# Shaping a minibinder against DinB

How do you hold on to a surface where a cluster of histidines sits among greasy side chains? The histidines offer hydrogen bonds, their hydrophobic neighbours offer packing, and one small protein has to accommodate both. That is the problem posed by this site on the bacterial damage-inducible protein DinB.

Here is the target: MDDTLHHLFRYKAWANDQLLTALARLGDSSSITALAIKALSHTYVVDRIFAAHIRREAHGYASANLSEMPTLEDLSTDLRRSDQEYIDYVSTLDLDQLAERIDFAFTDGAQGRMSREEMLMHVVTHGAGHRGQVSAVMLLNSVPPARDGFTTYLHEAQASTRGRVAARA

And here is our starting minibinder, 82 residues long: SKNADTIEDADRDIAIQALIMAVLPKLIKENPKYAGYDALDISGISPEQPFYKDTVKEVVKLSGESEEYVIEQFEELLELSK

Here is the predicted structure of the unmutated complex.
């Protein structure tokens, strides 16, 4: 069964890449870039924490934020690599593995219990929320937001099967 | 507070920083005395300036957060912009 989770993680990687590319054009000194680095580095940390939980592995993060903010270049490299790792990981999962419930600790020590599928959905939705915040701020400052949208991604990724559907809207 | 330990705390920090970034252009547009500011280049903003104080007041009003917390978030955003 070809699954929607696989498409969602390819969408996540595509949307992050669109935003990172737009930020590179905007430049490091912009206040929008400062906000975006904060939001996306937090997304990266959460993604790495949940990557460990999904695999039942330990991680070294004491909080959901980095203690020092990365450069846009370093963040871009790390986030793109993390997104590809998630794409590769999701492709290995079967239905029983997706349904498996995992006990874990939040960074403050609170206990959590989620299925692998619920954790994967959290990673997708959490990242989308933060991209939305940055895009809204871009718009309010008359900076065109990066392209984003699952339907836009799908029509670009499936252009050969859907003809030449415009995936830029 | 000082460093967000939970996802929820970090999400709150980012939401307030985003709100600051929304308020800056609004205040510039609505107040001719602030026409010299640029919401995209905040490196020259400091706590002594009426613009800084008005930004803090508006964010407190809109969010219901404490003044101390809003100042903390504004200072972090300013530091990132240097």
């Amino acid at each position: 069964m070809d699954d929607t989770l696989h498409h969602l993680f390819r969408y996540k990687a595509w949307a992050n890449d669109q935003l990172l590319t737009a930020l590179a054009r905007l430049g490091d000194s912009s206040s929008i870039t400062a906000l975006a680095i904060k939001a996306l580095s937090h997304t990266y940390v959460v993604d790495r924490i949940f990557a460990a939980h999904i695999r039942r592995e330990a991680h070294g993060y004491a909080s959901a934020n980095l203690s020092e903010m990365p450069t846009l270049e370093d963040l871009s490299t790390d986030l793109r690599r993390s997104d590809q790792e998630y794409i590769d990981y999701v492709s290995t999962l079967d239905l029983d593995q997706l349904a498996e419930r995992i006990d874990f600790a939040f960074t403050d020590g609170a206990q959590g219990r989620m299925s692998r599928e619920e954790m994967l959905m959290h990673v997708v939705t959490h990242g989308a929320g933060h991209r939305g915040q940055v895009s809204a701020v871009m718009l309010l400052n008359s900076v065109p937001p990066a392209r984003d949208g699952f339907t836009t991604y799908l029509h670009e990724a499936q252009a050969s099967t859907r003809g030449r559907v415009a995936a830029r809207a | 507070s000082k460093n967000a330990d939970t996802i929820e705390d970090a999400d709150r920090d980012i939401a307030i920083q985003a709100l600051i970034m929304a308020v800056l252009p609004k205040l510039i547009k609505e107040n001719p005395k602030y026409a010299g500011y640029d919401a995209l280049d905040i490196s020259g903003i400091s706590p002594e300036q009426p613009f800084y104080k008005d930004t803090v007041k508006e964010v407190v009003k809109l969010s219901g957060e404490s003044e101390e917390y809003v100042i903390e978030q504004f200072e972090e955003l300013l530091e990132l912009s240097k």

Every structure, and every verdict on whether binding rises, falls or stays level, is computed rather than measured. Each trial starts from the best design so far, which I call the template, and is compared with it.

## Trial 1: D5K

A note on D5K: predicted binding goes up. In the binder's opening loop, aspartate uses its backbone to hydrogen-bond with target A64 and T107. Lysine keeps those bonds and adds one to target S63, again through the backbone. Only the T107 bond persists in later templates, so the charge reversal may matter more than the added bond. We keep K5.

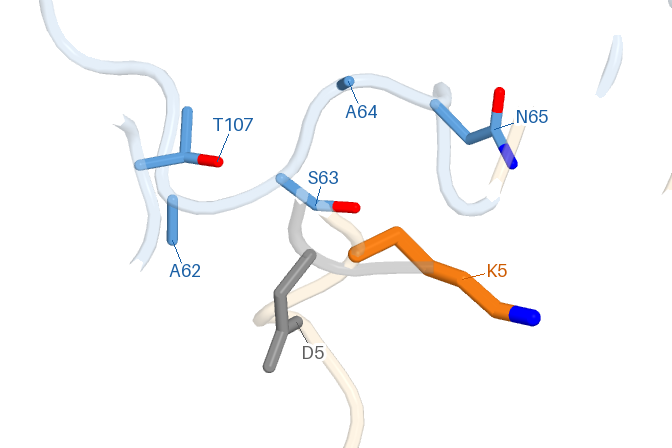
D5K beside target S63, A64 and T107, with the old side chain gray, the new one orange and target residues blue. Each close-up shows one of several predicted models, with close polar atoms joined by dashes; the text counts only contacts that most of the models share.

## Trial 2: A15S and K33Q

Provided A15S and K33Q are present, the binder's hold is predicted to tighten. On binder helix 1, alanine only grazes target Q133, whereas serine, with its small hydroxyl, hydrogen-bonds to it. Binder loop position 33 makes no lasting contact before or after. The new bond is a plausible explanation, but neither swap is tested alone. Both join the template.

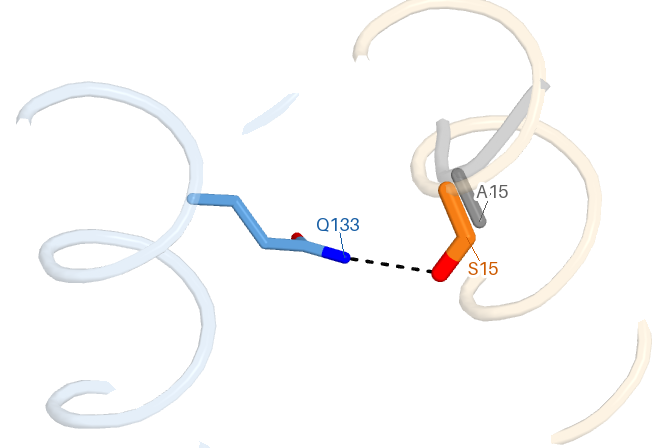
A15S with target Q133.

## Trial 3: I14N

I14N, applied to the template, yields a looser predicted binder. This helix 1 isoleucine nestles against target K38, A39, H42 and H130. Asparagine keeps the H130 contact and hydrogen-bonds to K38, as binder Q17 now does too, but gives up the remaining packing. Binder A18 also leaves target L35. New polar bonds apparently cannot repay the lost hydrophobic surface, so I14 stays.

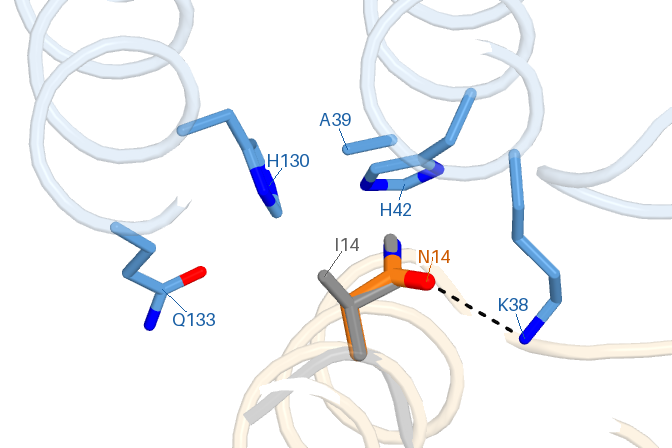
I14N among target K38, A39, H42 and H130.

## Trial 4: L40K

Under L40K, modelled binding is better. Like leucine, this loop lysine pairs its backbone with that of target S31 and rests against target I32 and N141, although another backbone bond to S31 goes. Elsewhere, binder S81 gains a hydrogen bond to S31, while binder A18 loses target L35 and binder M21 loses its backbone bond to N141. Lysine's hydrocarbon stem can probably stand in for leucine while its charged tip reaches water. We carry K40 forward.

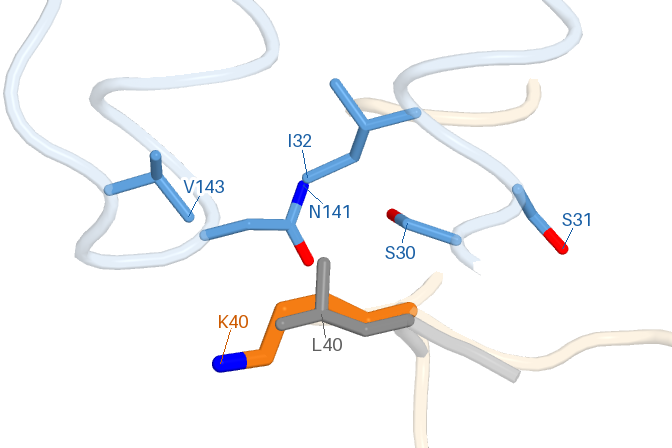
L40K beside target S31, I32 and N141.

## Trial 5: D11Y

A note on D11Y: predicted binding goes down sharply. From helix 1, aspartate hydrogen-bonds to the target's histidine cluster, H42, H126 and H130. Tyrosine instead lies against target G129 and H130 and makes a backbone bond to target Q133. A bulky ring seems a poor substitute for a compact carboxylate that accepts bonds from several directions. The template keeps D11.

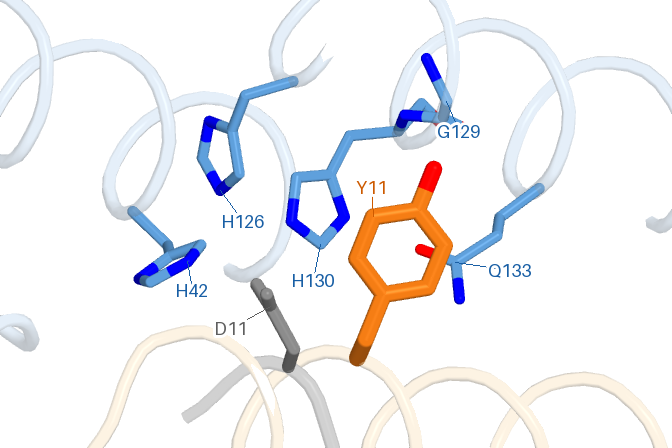
D11Y with target H42, H126, G129, H130 and Q133.

## Trial 6: M21A and L77I

With M21A and L77I present, the hold is expected to loosen greatly. Methionine on helix 1 spreads across target S31, I32, L35 and V137, while alanine reaches only V137. On helix 3, position 77 goes from skimming target L35 to leaning on target A34. Binder K40 also loses its backbone pairing with S31 and its contact with I32. I suspect the uncovered hydrophobic patch, but we cannot separate these swaps. Neither is kept.

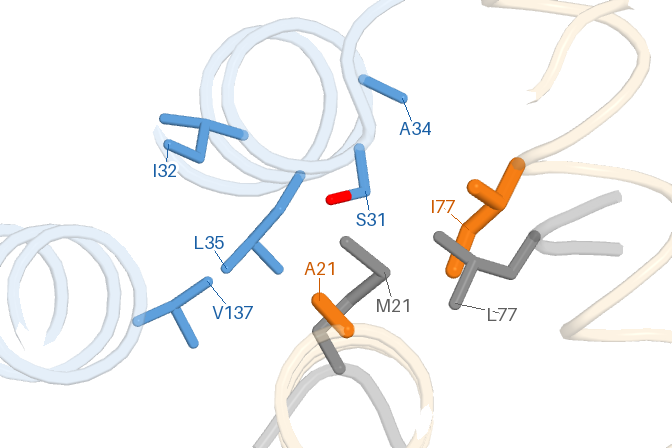
M21A and L77I with target S31, I32, A34, L35 and V137.

## Trial 7: A22F

A22F yields a binder predicted to be looser. Alanine on helix 1 scarcely reaches target L140, and phenylalanine settles against it. An aromatic ring on a leucine looks attractive, so the contacts do not explain this loss. We stay with alanine.

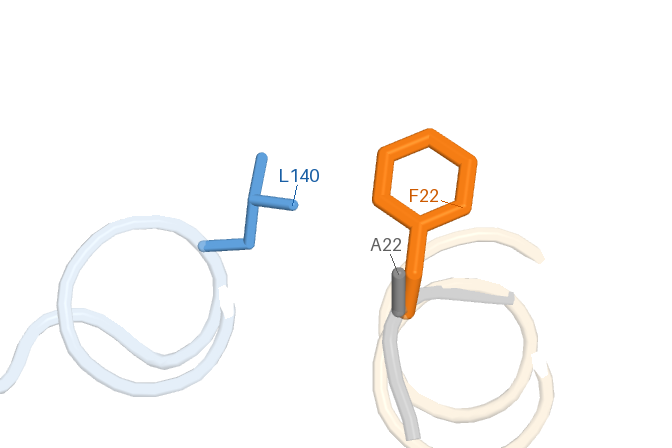
A22F next to target L140.

## Trial 8: K5D and K40L

Under K5D and K40L together, computed binding is worse. These swaps restore the starting residues in two binder loops. Position 5 keeps its backbone bond to target T107, and position 40 keeps its packing while regaining a backbone bond to target S31. Binder M21 recovers its bond to target N141, but binder S81 loses its bond to S31. The result agrees with each lysine having helped separately, and both remain.

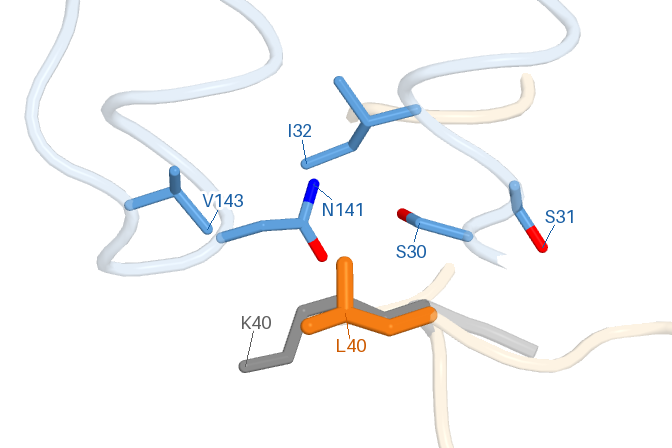
K40L beside target S31, I32 and N141.

## Trial 9: A10L

A note on A10L: predicted binding stays roughly put. Alanine on helix 1 touches target H42, and leucine extends that contact to target loop residues A64 and N65. Binder I7 also picks up target H126. There appears to be room here, but filling it brings no clear benefit, so the template keeps A10.

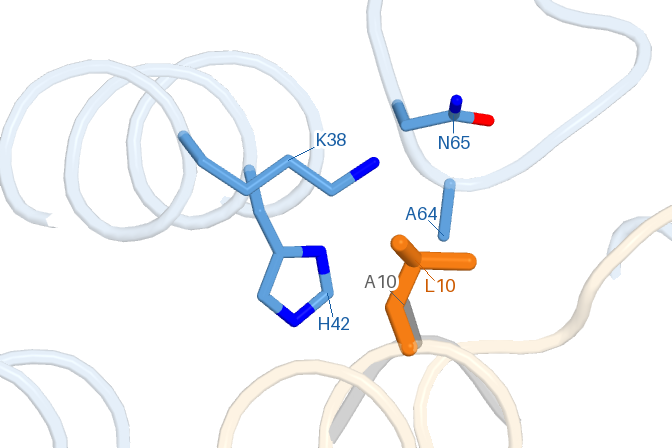
A10L with target H42, A64 and N65.

## Trial 10: D41R

With D41R present, the modelled grip holds about steady. This loop aspartate only brushes target S31, while the longer arginine hydrogen-bonds to target S29. Perhaps competition from water and the cost of ordering a flexible side chain cancel the gain. The template is unchanged.

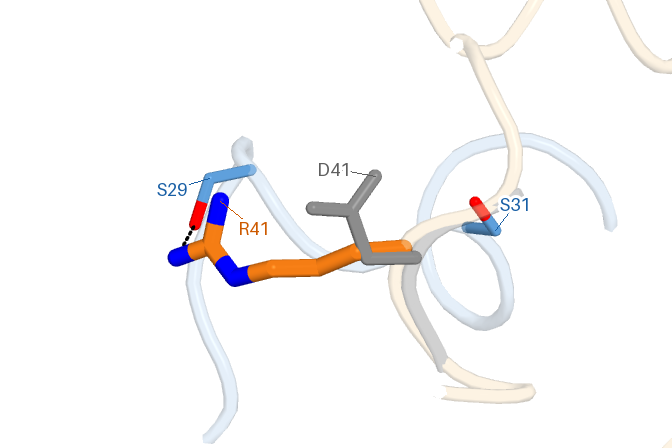
D41R near target S29 and S31.

## Trial 11: I42Y

I42Y, applied to the template, yields a far looser predicted binder. In this binder loop, both isoleucine and tyrosine sit against target S31 and bond to it through the backbone. Nearby, binder K40 loses contact with target I32, while binder M21 gains a backbone bond to target N141. The ring may disturb the loop, though such modest changes hardly explain so large a drop. I42 stays.

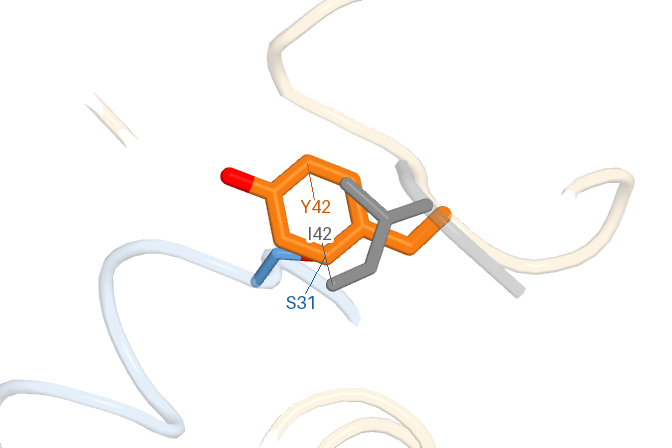
I42Y beside target S31.

## Trial 12: D11E

Under D11E, predicted binding is far worse. Glutamate has the same charge as aspartate and still hydrogen-bonds to target H42, H126 and H130. But look at its neighbours: binder I7 leaves target F50, binder I14 leaves H130, and binder I42 loses its backbone bond to target S31. Other contacts appear, including binder A18 with target L35. My reading is that the extra methylene shifts how the binder sits. We keep aspartate.

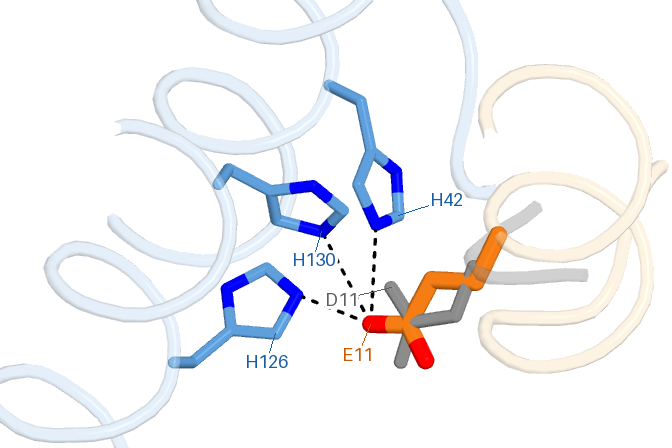
D11E among target H42, H126 and H130.

## Trial 13: D41T

A note on D41T: computed binding goes down. Threonine, like aspartate, hardly meets target S31, but the bonds to that serine rearrange. Those from binder I42 and S81 disappear, and backbone bonds from binder A39 and K40 appear. Since arginine is tolerated here, losing the negative charge is an unlikely cause; threonine's branching near the backbone may instead reshape the loop. D41 remains.

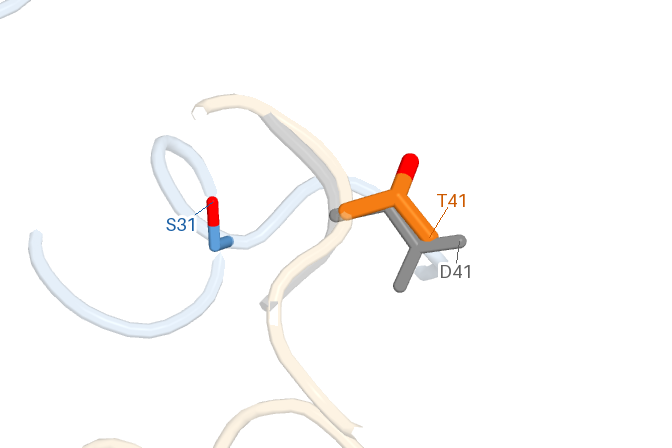
D41T near target S31.

## Trial 14: A10Q and D11Q

With A10Q and D11Q present, the hold is predicted to loosen severely. Binder Q10 reaches target H42, A64 and N65, much as leucine does there. Binder Q11 loses the histidine bonds and merely skirts target H130 and Q133. Binder K5 and I7 also lose target T107 and F50, respectively. The other trials make position 11 the likelier cause, though this one does not isolate it. Neither swap is kept.

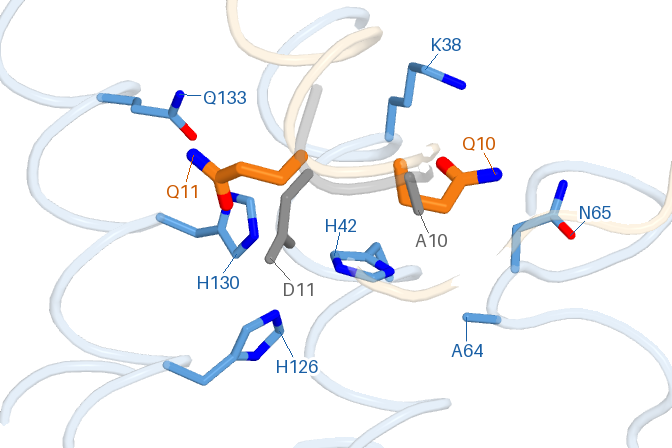
A10Q and D11Q with target H42, A64, N65, H126 and H130.

## Trial 15: I42F

I42F yields a binder predicted to be much looser. Phenylalanine still lies against target S31, but isoleucine's backbone bond to it is gone, as is the bond from binder S81; binder A39 gains one instead. Both aromatic swaps fare badly here, which suggests that the trouble is the ring's bulk or shape rather than tyrosine's hydroxyl. We keep isoleucine.

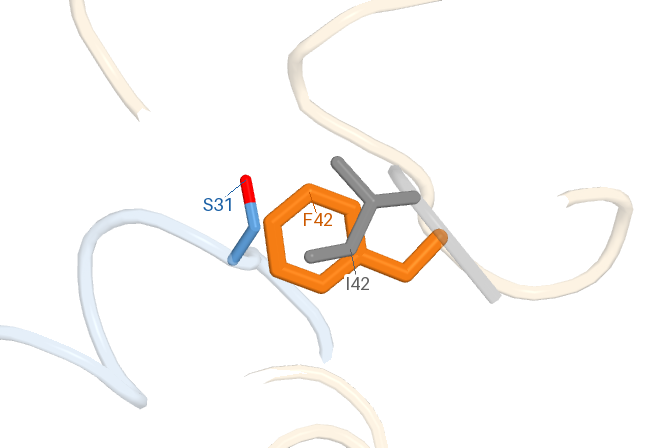
I42F beside target S31.

## D5K, A15S, K33Q and L40K together

The best design is the template that emerges from trial 4. It is predicted to bind far better than the starting design, and its interface is modelled with confidence.

Its sequence is: SKNAKTIEDADRDISIQALIMAVLPKLIKENPQYAGYDAKDISGISPEQPFYKDTVKEVVKLSGESEEYVIEQFEELLELSK

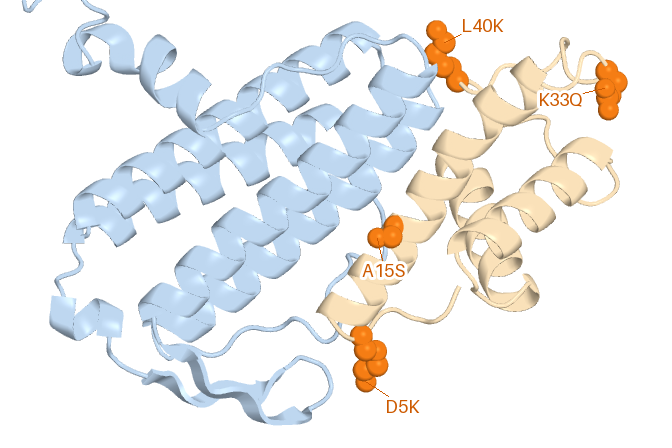
The whole final complex, with the target pale blue, the binder pale orange and the side chains that differ from the start as orange spheres.

So what does DinB want from a binder? The predictions favor a short carboxylate, binder D11, facing target H42, H126 and H130. Around it they favor hydrophobic side chains on helix 1: I14 against target K38, A39, H42 and H130, and probably M21 across target I32, L35 and V137. Binder I7 covers target V46 and F50, while binder E76 forms a salt bridge with target K38 and binder L80 leans on the same lysine, though no trial tests these positions.

In the binder's loops, the predictions favor lysines at 5 and 40 and isoleucine at 42, with backbone bonds to target T107 and S31. They also favor binder S15, a small polar partner for target Q133, at least in company with Q33.

What they disfavor in the binder is lengthening or replacing D11, making position 14 polar, trimming M21 alongside L77I, threonine at 41, and aromatic rings at 22 or 42. Extra contacts at 10 and 41 bring no clear predicted gain, so judge a new contact together with what happens to its neighbours.